Biochemist: Which surface does this minibinder cover? The target is an ACB domain-containing protein from Oopsacas minuta, possibly just one domain of it.

Target sequence: MATAGDLAANFQKAADFIRSLPPEGSIQPSQELKLKYYSHYKQATIGKCDMPRPGMLDFTGKAKWDAWNALGDMSKDVAMREYIKIMVASMSENEKTPASEALLKELSEFLKV

Starting binder: SLEAGFREVLRVVARVAAAGRIRLAISMVEEIMRNLRRHIREEDARQMRALLEEKHQVFYDIYKILKRNQ

The two are predicted to dock like this:
């Protein structure tokens, strides 16, 4: 049975793994996937988007804002679970190390409960 | 999306250039290039950077022609 502590702990494991990816390399997420990680992390840690949309020429900031704002009233707990789901789905398609394979198995099993 | 936002700022630049404000269009491309470099990794930005450099060169060539005809 999953608890609130288990969800937060597993969310942090997933976020730490994504943060630990080499800044360059073949396993870096696409820009679209990076926006999914960004938006769900912001929703999980802050909640509903509470910032104004960035200005005219700041297209990267607009993309980030739009991704976060689109999550609307999604609860922090739902955002944590969605973050984990996104990480497991996307990383399952990449080359794995023993460490990443073990983490993916652990998080996949957690999501079943 | 990132792609949609990039296309929107290019459309804004195109409208400014079409209005004959070539110096302003150049400045806008340069600002967009700074935003791209600051926030998107170089290896991920290749196509966007190439398109911006192309626009910059085209506008600069037009600007030089306009200056010679003064």
């Amino acid at each position: 049975m999953a608890t609130a502590g288990d969800l937060a702990a597993n969310f942090q494991k997933a976020a730490d793994f994504i943060r630990s990816l080499p800044p360059e390399g073949s396993i870096q997420p696409s820009q679209e996937l990076k926006l999914k990680y960004y938006s769900h992390y912001k929703q999980a840690t802050i909640g509903k988007c509470d910032m104004p949309r960035p200005g005219m020429l700041d297209f990267t900031g607009k993309a980030k804002w739009d991704a976060w704002n689109a999550l609307g009233d999604m609860s922090k707990d739902v955002a944590m679970r969605e973050y984990i789901k996104i990480m497991v789905a996307s990383m399952s398609e990449n080359e794995k190390t023993p460490a990443s394979e073990a983490l993916l198995k652990e998080l996949s099993e957690f999501l079943k409960v | 999306s990132l792609e949609a936002g990039f296309r929107e700022v290019l459309r804004v630049v195109a409208r400014v250039a079409a209005a004959g404000r070539i110096r302003l269009a150049i400045s806008m491309v340069e600002e967009i290039m700074r935003n791209l470099r600051r926030h998107i990794r170089e290896e991920d930005a290749r196509q966007m950077r190439a398109l911006l450099e192309e626009k910059h060169q085209v506008f600069y060539d037009i600007y030089k022609i306009l200056k010679r005809n003064q």

Structural biologist: The three-helix binder lies mainly over the target's Met56 to Thr60, where a loop runs into a helix, and reaches Pro23, Gln31 and Lys34. Every structure and effect here is a computational prediction, unconfirmed by experiment.

Biochemist: Each design edits the running best, initially the starting binder. Leu2, in the binder's first helix, rests against the target's Gln31, Phe59 and Thr60. Is complex formation predicted to be favoured or disfavoured by L2A?

Structural biologist: Disfavoured, and the model cannot place the binder reliably. Alanine is probably too short to cover those residues as leucine does.

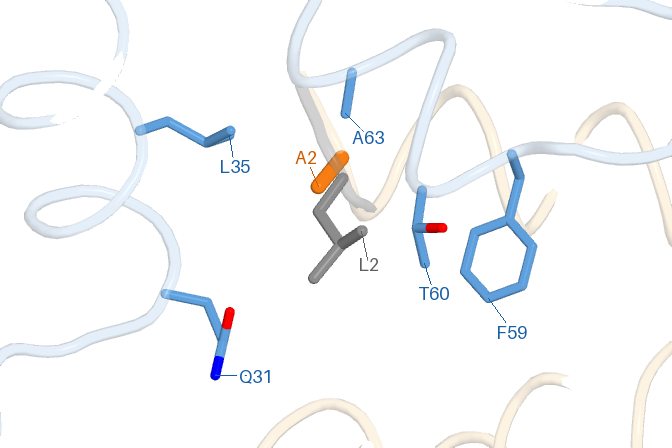
L2A near target Gln31, Phe59 and Thr60, with the old side chain gray, the new one orange and target residues blue. Throughout, dashed lines are the polar contacts of just the one model drawn; a bond that most other predictions lack is treated as absent in the text.

Biochemist: Binder Asn35, in the second helix, grazes target Leu57, Asp58 and Thr60. The binder's loop residue Asp44 hydrogen-bonds to target Gln31 and pairs with Lys34. Does N35A+D44S improve predicted binding?

Structural biologist: No, it is predicted to bind worse, with no dependable pose. Both side chains shrink and serine cannot form a salt bridge, but either edit could be responsible.

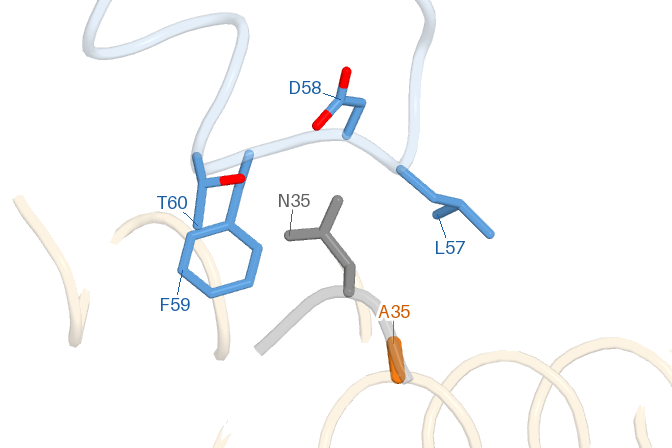
N35A beside target Leu57, Asp58 and Thr60.

Biochemist: Assume L24K+V29S, at two second-helix positions without steady target contacts. Is binding predicted to drop?

Structural biologist: Yes, it drops, and the docking becomes uncertain. The contacts don't explain why.

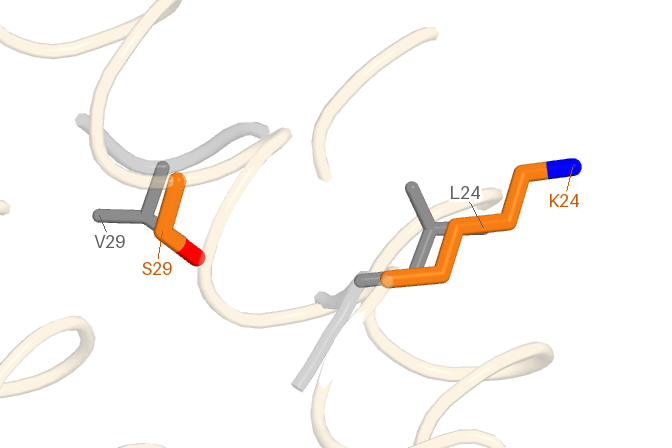
L24K+V29S, with no target residue near enough to draw.

Biochemist: Consider L24R+E54G. Like Leu24, Glu54 in the binder's third helix has no regular partner on the target. Does this raise, lower or preserve predicted binding?

Structural biologist: It raises it greatly, and this becomes the running best. Neither new residue makes a steady contact, but the pose shifts. Binder Arg38 gains a salt bridge to target Asp58, and binder His39 hydrogen-bonds to target Lys64 and the Gly61 backbone. Binder Ile32 leaves target Phe59, and binder Glu43 escapes the like charge of target Glu24. The benefit seems indirect, and I can't assign it to one edit.

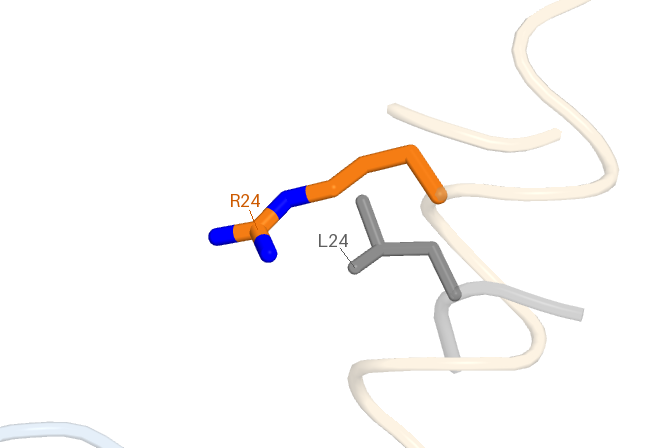
L24R, with no target residue within drawing distance.

Biochemist: We carry both forward. Binder Glu3, in the first helix, makes a backbone hydrogen bond to target Gln31, and Leu36, in the second, sits against target Phe59. Is E3M+L36K predicted to favour the complex?

Structural biologist: It strongly disfavours it, leaving no trustworthy pose. A charge beside that aromatic ring is a plausible cause, though the Glu3 edit may contribute.

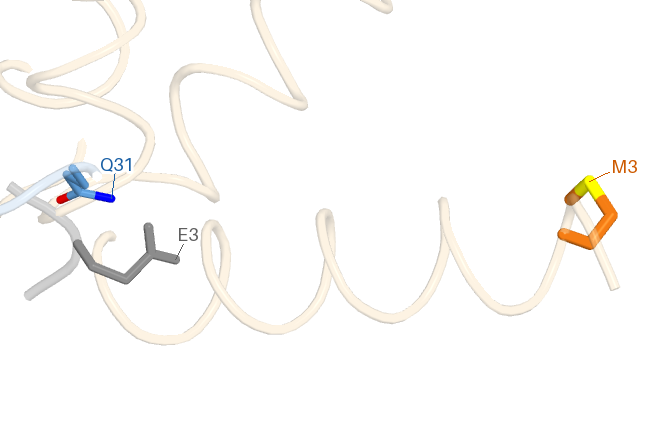
E3M next to target Gln31.

Biochemist: In the binder's third helix, Lys55 lies against target Phe59, while Asp61 has no steady contact. Should K55F+D61E bind better?

Structural biologist: No, predicted binding is far worse and the placement is unresolved. A rigid ring may not fit where flexible lysine does, but the edits aren't separated.

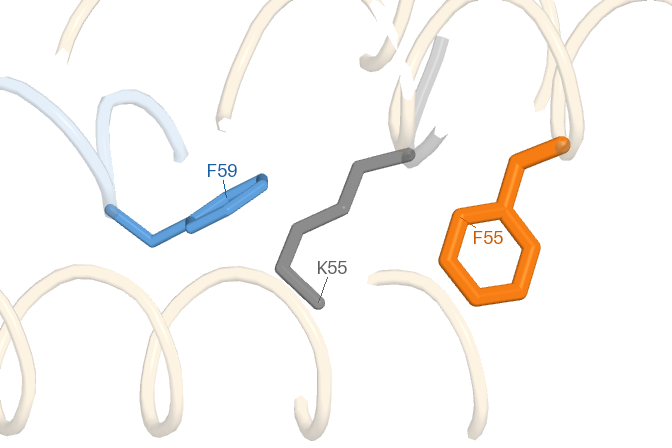
K55F beside target Phe59.

Biochemist: Binder Arg38, in the second helix, has that salt bridge with target Asp58, and the binder's loop residue Ala45 brushes target Lys64. With R38H+A45Q, is binding predicted to drop?

Structural biologist: Yes, sharply, and no clear pose emerges. Histidine is shorter and mostly neutral, so it would probably give up the salt bridge. The larger glutamine could also interfere.

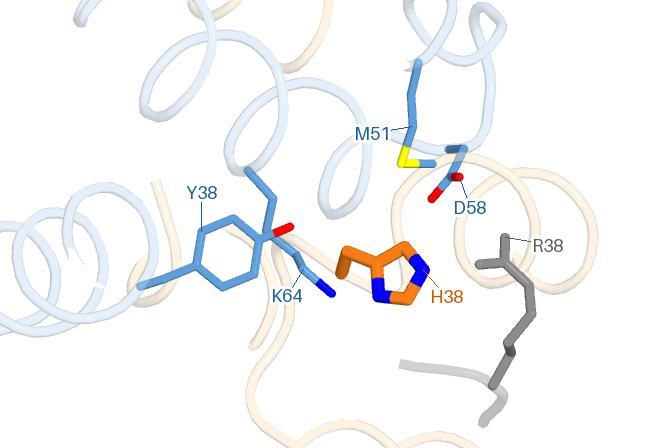
R38H with target Tyr38, Met51, Asp58 and Lys64.

Biochemist: Consider I32F. Ile32, in the binder's second helix, touches target Leu57. Which way does predicted binding move?

Structural biologist: Down. The new ring meets target Phe59 instead. Binder Leu2 and Phe6 lose that residue, and binder Val9 loses target Leu57. Despite some new contacts from the first helix, the extra bulk seems to disturb the existing packing.

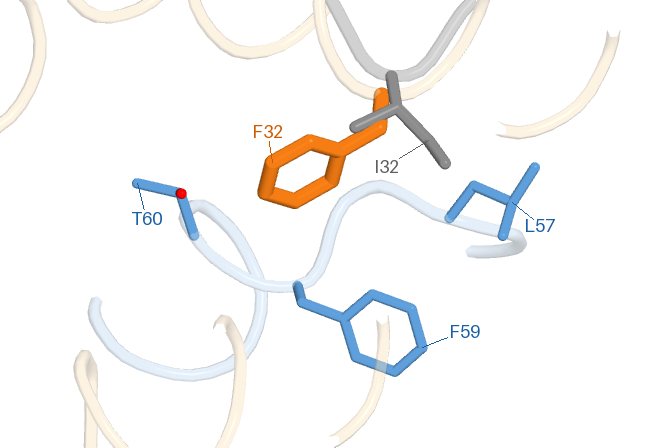
I32F among target Leu57, Phe59 and Thr60.

Biochemist: The binder has its own Phe59, in the third helix, which packs against the target's Phe59. Does the model favour or disfavour the complex with F59K?

Structural biologist: It disfavours it heavily. The lysine finds no steady partner, the pose moves, and salt bridges from binder Glu42 to target Lys64 and binder Glu43 to target Arg19 disappear. The ring-to-ring contact probably helps seat the binder.

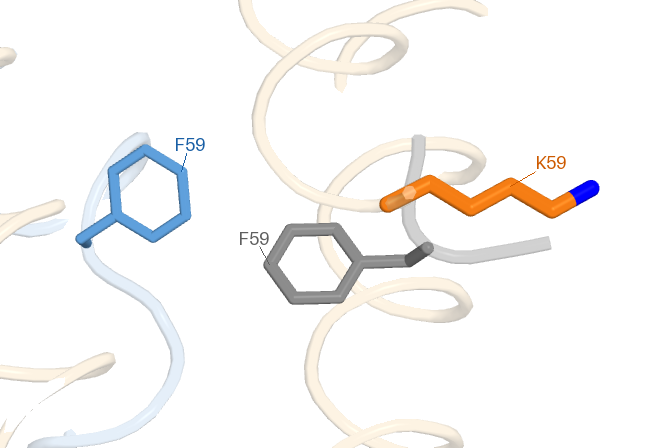
Binder edit F59K opposite the target's Phe59.

Biochemist: Met48, in the binder's third helix, lies on target Lys34 and Leu35. Does M48Q make for better predicted binding?

Structural biologist: No, worse. Glutamine hydrogen-bonds to target Gln31 and the Pro29 backbone and still touches Lys34, but it leaves Leu35. Binder His39 and Glu42 also lose target Lys64. The new hydrogen bonds apparently don't repay those losses.

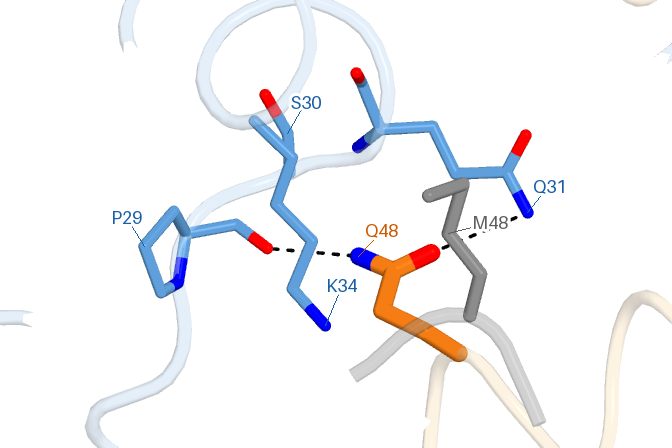
M48Q with target Pro29, Gln31 and Lys34.

Biochemist: Assume D44Y+M48I. In the running best, binder Asp44 touches target Tyr38 and pairs with Lys64, while binder Met48 has the contacts just mentioned. Is a drop predicted?

Structural biologist: Yes, a large one, without a credible pose. A bulky ring in the loop or a branched side chain in the helix might fit badly; this design can't distinguish them.

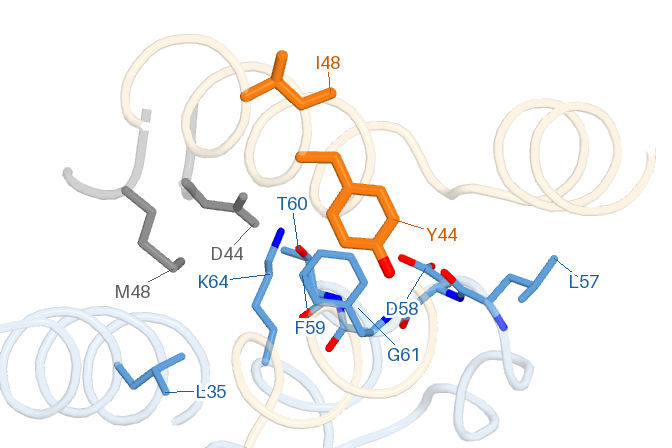
D44Y+M48I near target Leu35, Phe59, Thr60 and Lys64.

Biochemist: Consider L52E, where the third-helix leucine rests on target Thr60. Is binding expected to rise, fall or hold?

Structural biologist: To fall steeply. Glutamate makes no lasting contact and the binder shifts. Its His39 gains packing on target Asp58 and Gly61, but its Glu43 and Asp44 lose their salt bridges. A carboxylate is probably a poor substitute for leucine against threonine's methyl group.

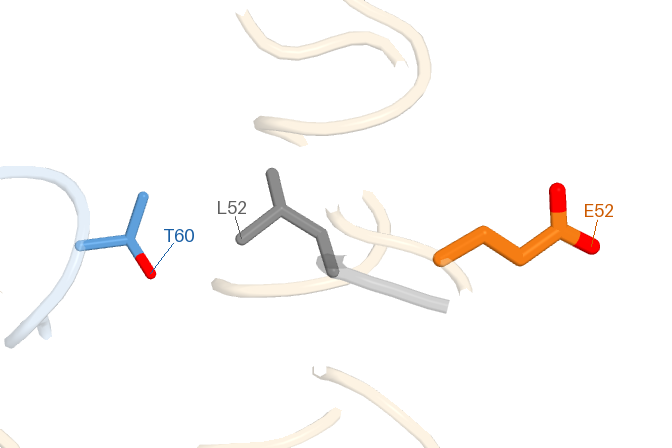
L52E beside target Thr60.

Biochemist: Back to binder Met48, on target Lys34 and Leu35. Is the predicted complex favoured by M48Y?

Structural biologist: It is disfavoured. Tyrosine touches target Ser30, Gln31 and Lys34, but not Leu35. Binder Glu43 trades target Arg19 for Lys34, and binder Glu42 loses target Lys64. Together with the glutamine result, this suggests that flexible, nonpolar methionine suits the spot better.

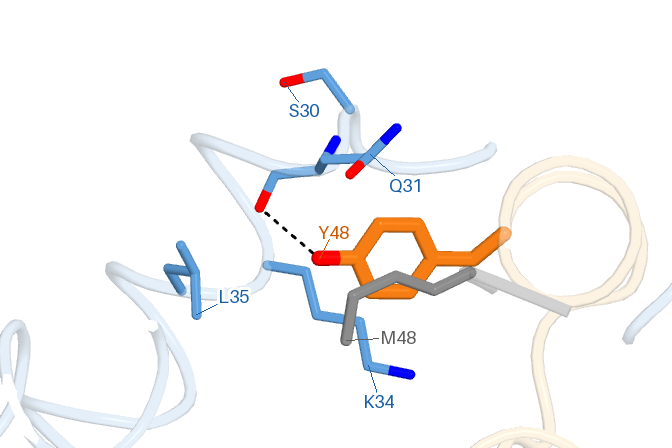
M48Y with target Ser30, Gln31, Lys34 and Leu35.

Biochemist: Binder Val12, in the first helix, only just reaches target Met56, and binder Leu36 contacts target Phe59. Is V12I+L36N expected to bind better?

Structural biologist: No, much worse in the prediction, and the pose is unreliable. Both designs that make position 36 polar fare badly, which suggests it needs a hydrophobic residue, although each carries another edit.

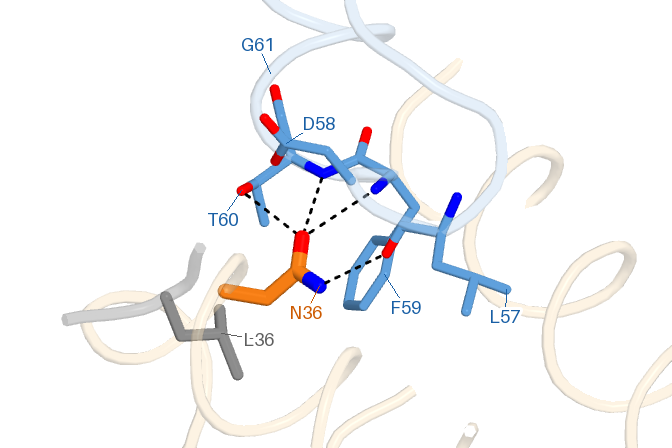
L36N near target Leu57, Asp58, Phe59 and Thr60.

Biochemist: Assume V12F alone, at that same glancing contact with target Met56. Is binding predicted to drop?

Structural biologist: No, it is predicted to stay about level, so the running best stands. The ring does pack on Met56, but binder Glu43 loses target Arg19 and binder Lys55 loses target Phe59. The gain and losses may cancel.

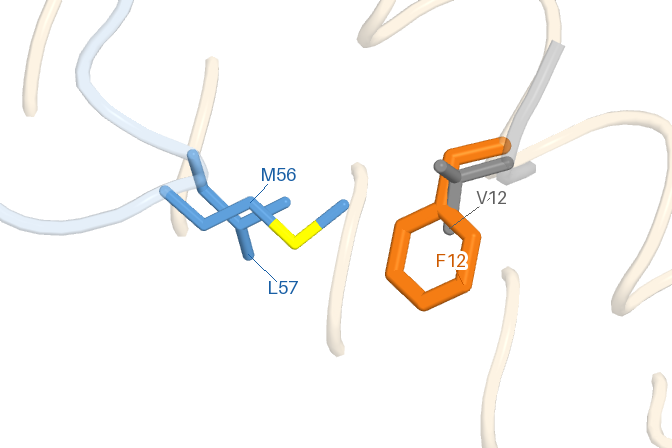
V12F next to target Met56 and Leu57.

Biochemist: Consider E43M+F59K. The binder's loop residue Glu43 pairs with target Arg19, and its Phe59 meets the target's Phe59. What happens to predicted binding?

Structural biologist: It falls a long way, and the pose changes. Methionine touches target Lys64, the new lysine again lacks a partner, and binder Asp44 loses target Tyr38 and Lys64. F59K alone already causes a large fall, so we learn little about E43M.

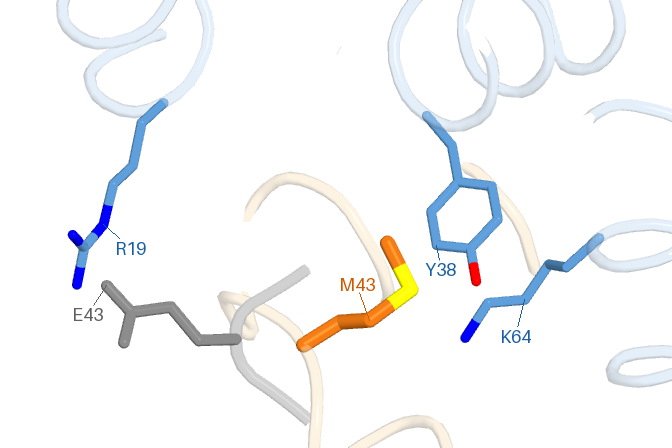
E43M with target Arg19, Tyr38 and Lys64.

Biochemist: Binder Asn35 now packs against target Asp58, and Leu51, in the binder's third helix, against target Gln31. Is N35R+L51F predicted to favour or disfavour the complex?

Structural biologist: To disfavour it strongly, with no convincing placement. Arginine beside aspartate sounds attractive, but both edits add bulk at existing contacts, and either might crowd the interface.

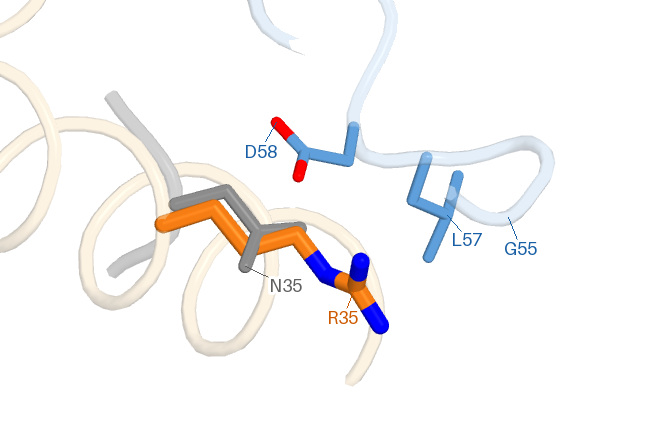
N35R beside target Gly55, Leu57 and Asp58.

Biochemist: Val9, in the binder's first helix, touches both Leu57 and Phe59 of the target. Does V9W improve predicted binding?

Structural biologist: No, it is far worse, and the model finds no secure pose. Tryptophan is probably too large for the space valine fills.

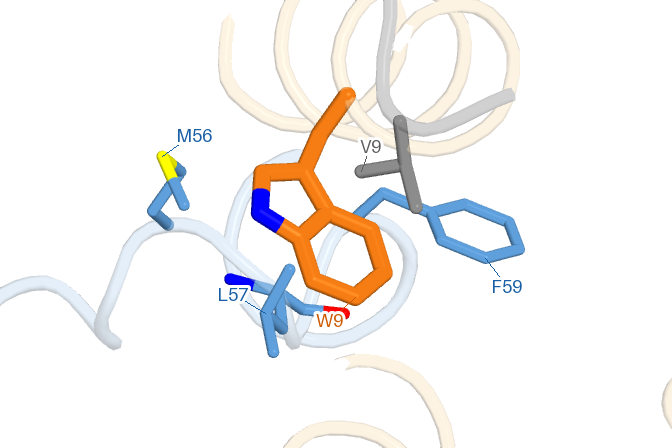
V9W with target Met56, Leu57 and Phe59.

Biochemist: Assume D44T, replacing the loop aspartate that touches target Tyr38 and forms a salt bridge with Lys64. Is binding predicted to drop?

Structural biologist: No, it is predicted to rise greatly, giving a new running best. Threonine itself only grazes target Arg19. Binder Glu43 now pairs with target Lys64, which binder His39 and Glu42 release. Binder Ala45 settles on target Arg19, and the Glu3 side chain hydrogen-bonds to target Gln31. Threonine may let the acidic loop sit better. The serine and tyrosine designs carry second edits, so they don't show whether losing the charge is enough.

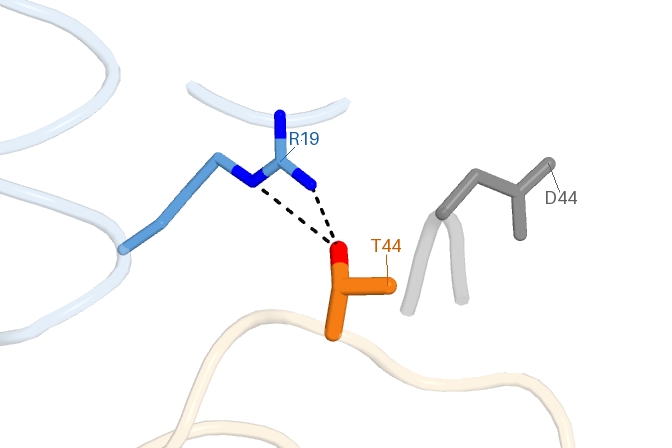
D44T beside target Arg19.

Biochemist: Which design is best overall?

Structural biologist: The one carrying L24R+E54G+D44T. Its interface is confidently modelled, and its predicted binding is far better than the starting binder's.

Final sequence: SLEAGFREVLRVVARVAAAGRIRRAISMVEEIMRNLRRHIREETARQMRALLEGKHQVFYDIYKILKRNQ

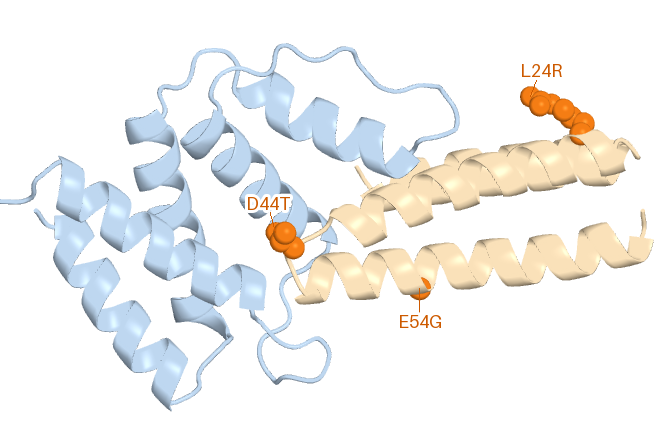
The whole final complex, with the target pale blue, the binder pale orange and side chains that differ from the start as orange spheres.

Biochemist: So what does this target want from a binder?

Structural biologist: The predictions favour a snug hydrophobic surface around the target's Leu57, Phe59 and Thr60. Binder Leu2, Phe6, Val9, Leu36 and Phe59 surround the target's Phe59; binder Val9, Met28 and Ile32 cover its Leu57; and binder Leu52 rests on its Thr60. Single edits support leucine at 2 and 52, modest aliphatic residues at 9 and 32, an aromatic ring at 59, and methionine at 48, against target Lys34.

Around that core, the model places complementary polar groups: binder Arg38 and His39 on target Asp58, binder Glu43 on target Lys64, and binder Glu3 on target Gln31. Binder Arg46 and Gln47 hydrogen-bond to the backbone in the target's Arg19 to Ile27 stretch, though no edit tests them. The predictions also favour threonine at binder position 44 and the Arg24 and Gly54 pair, apparently through how they position other residues.

On these predictions, avoid charges at binder positions 52 and 59, and probably polar residues at 36. Avoid shrinking Leu2, forcing large rings into 9, 32 or 48, or trading methionine's packing at 48 for hydrogen bonds.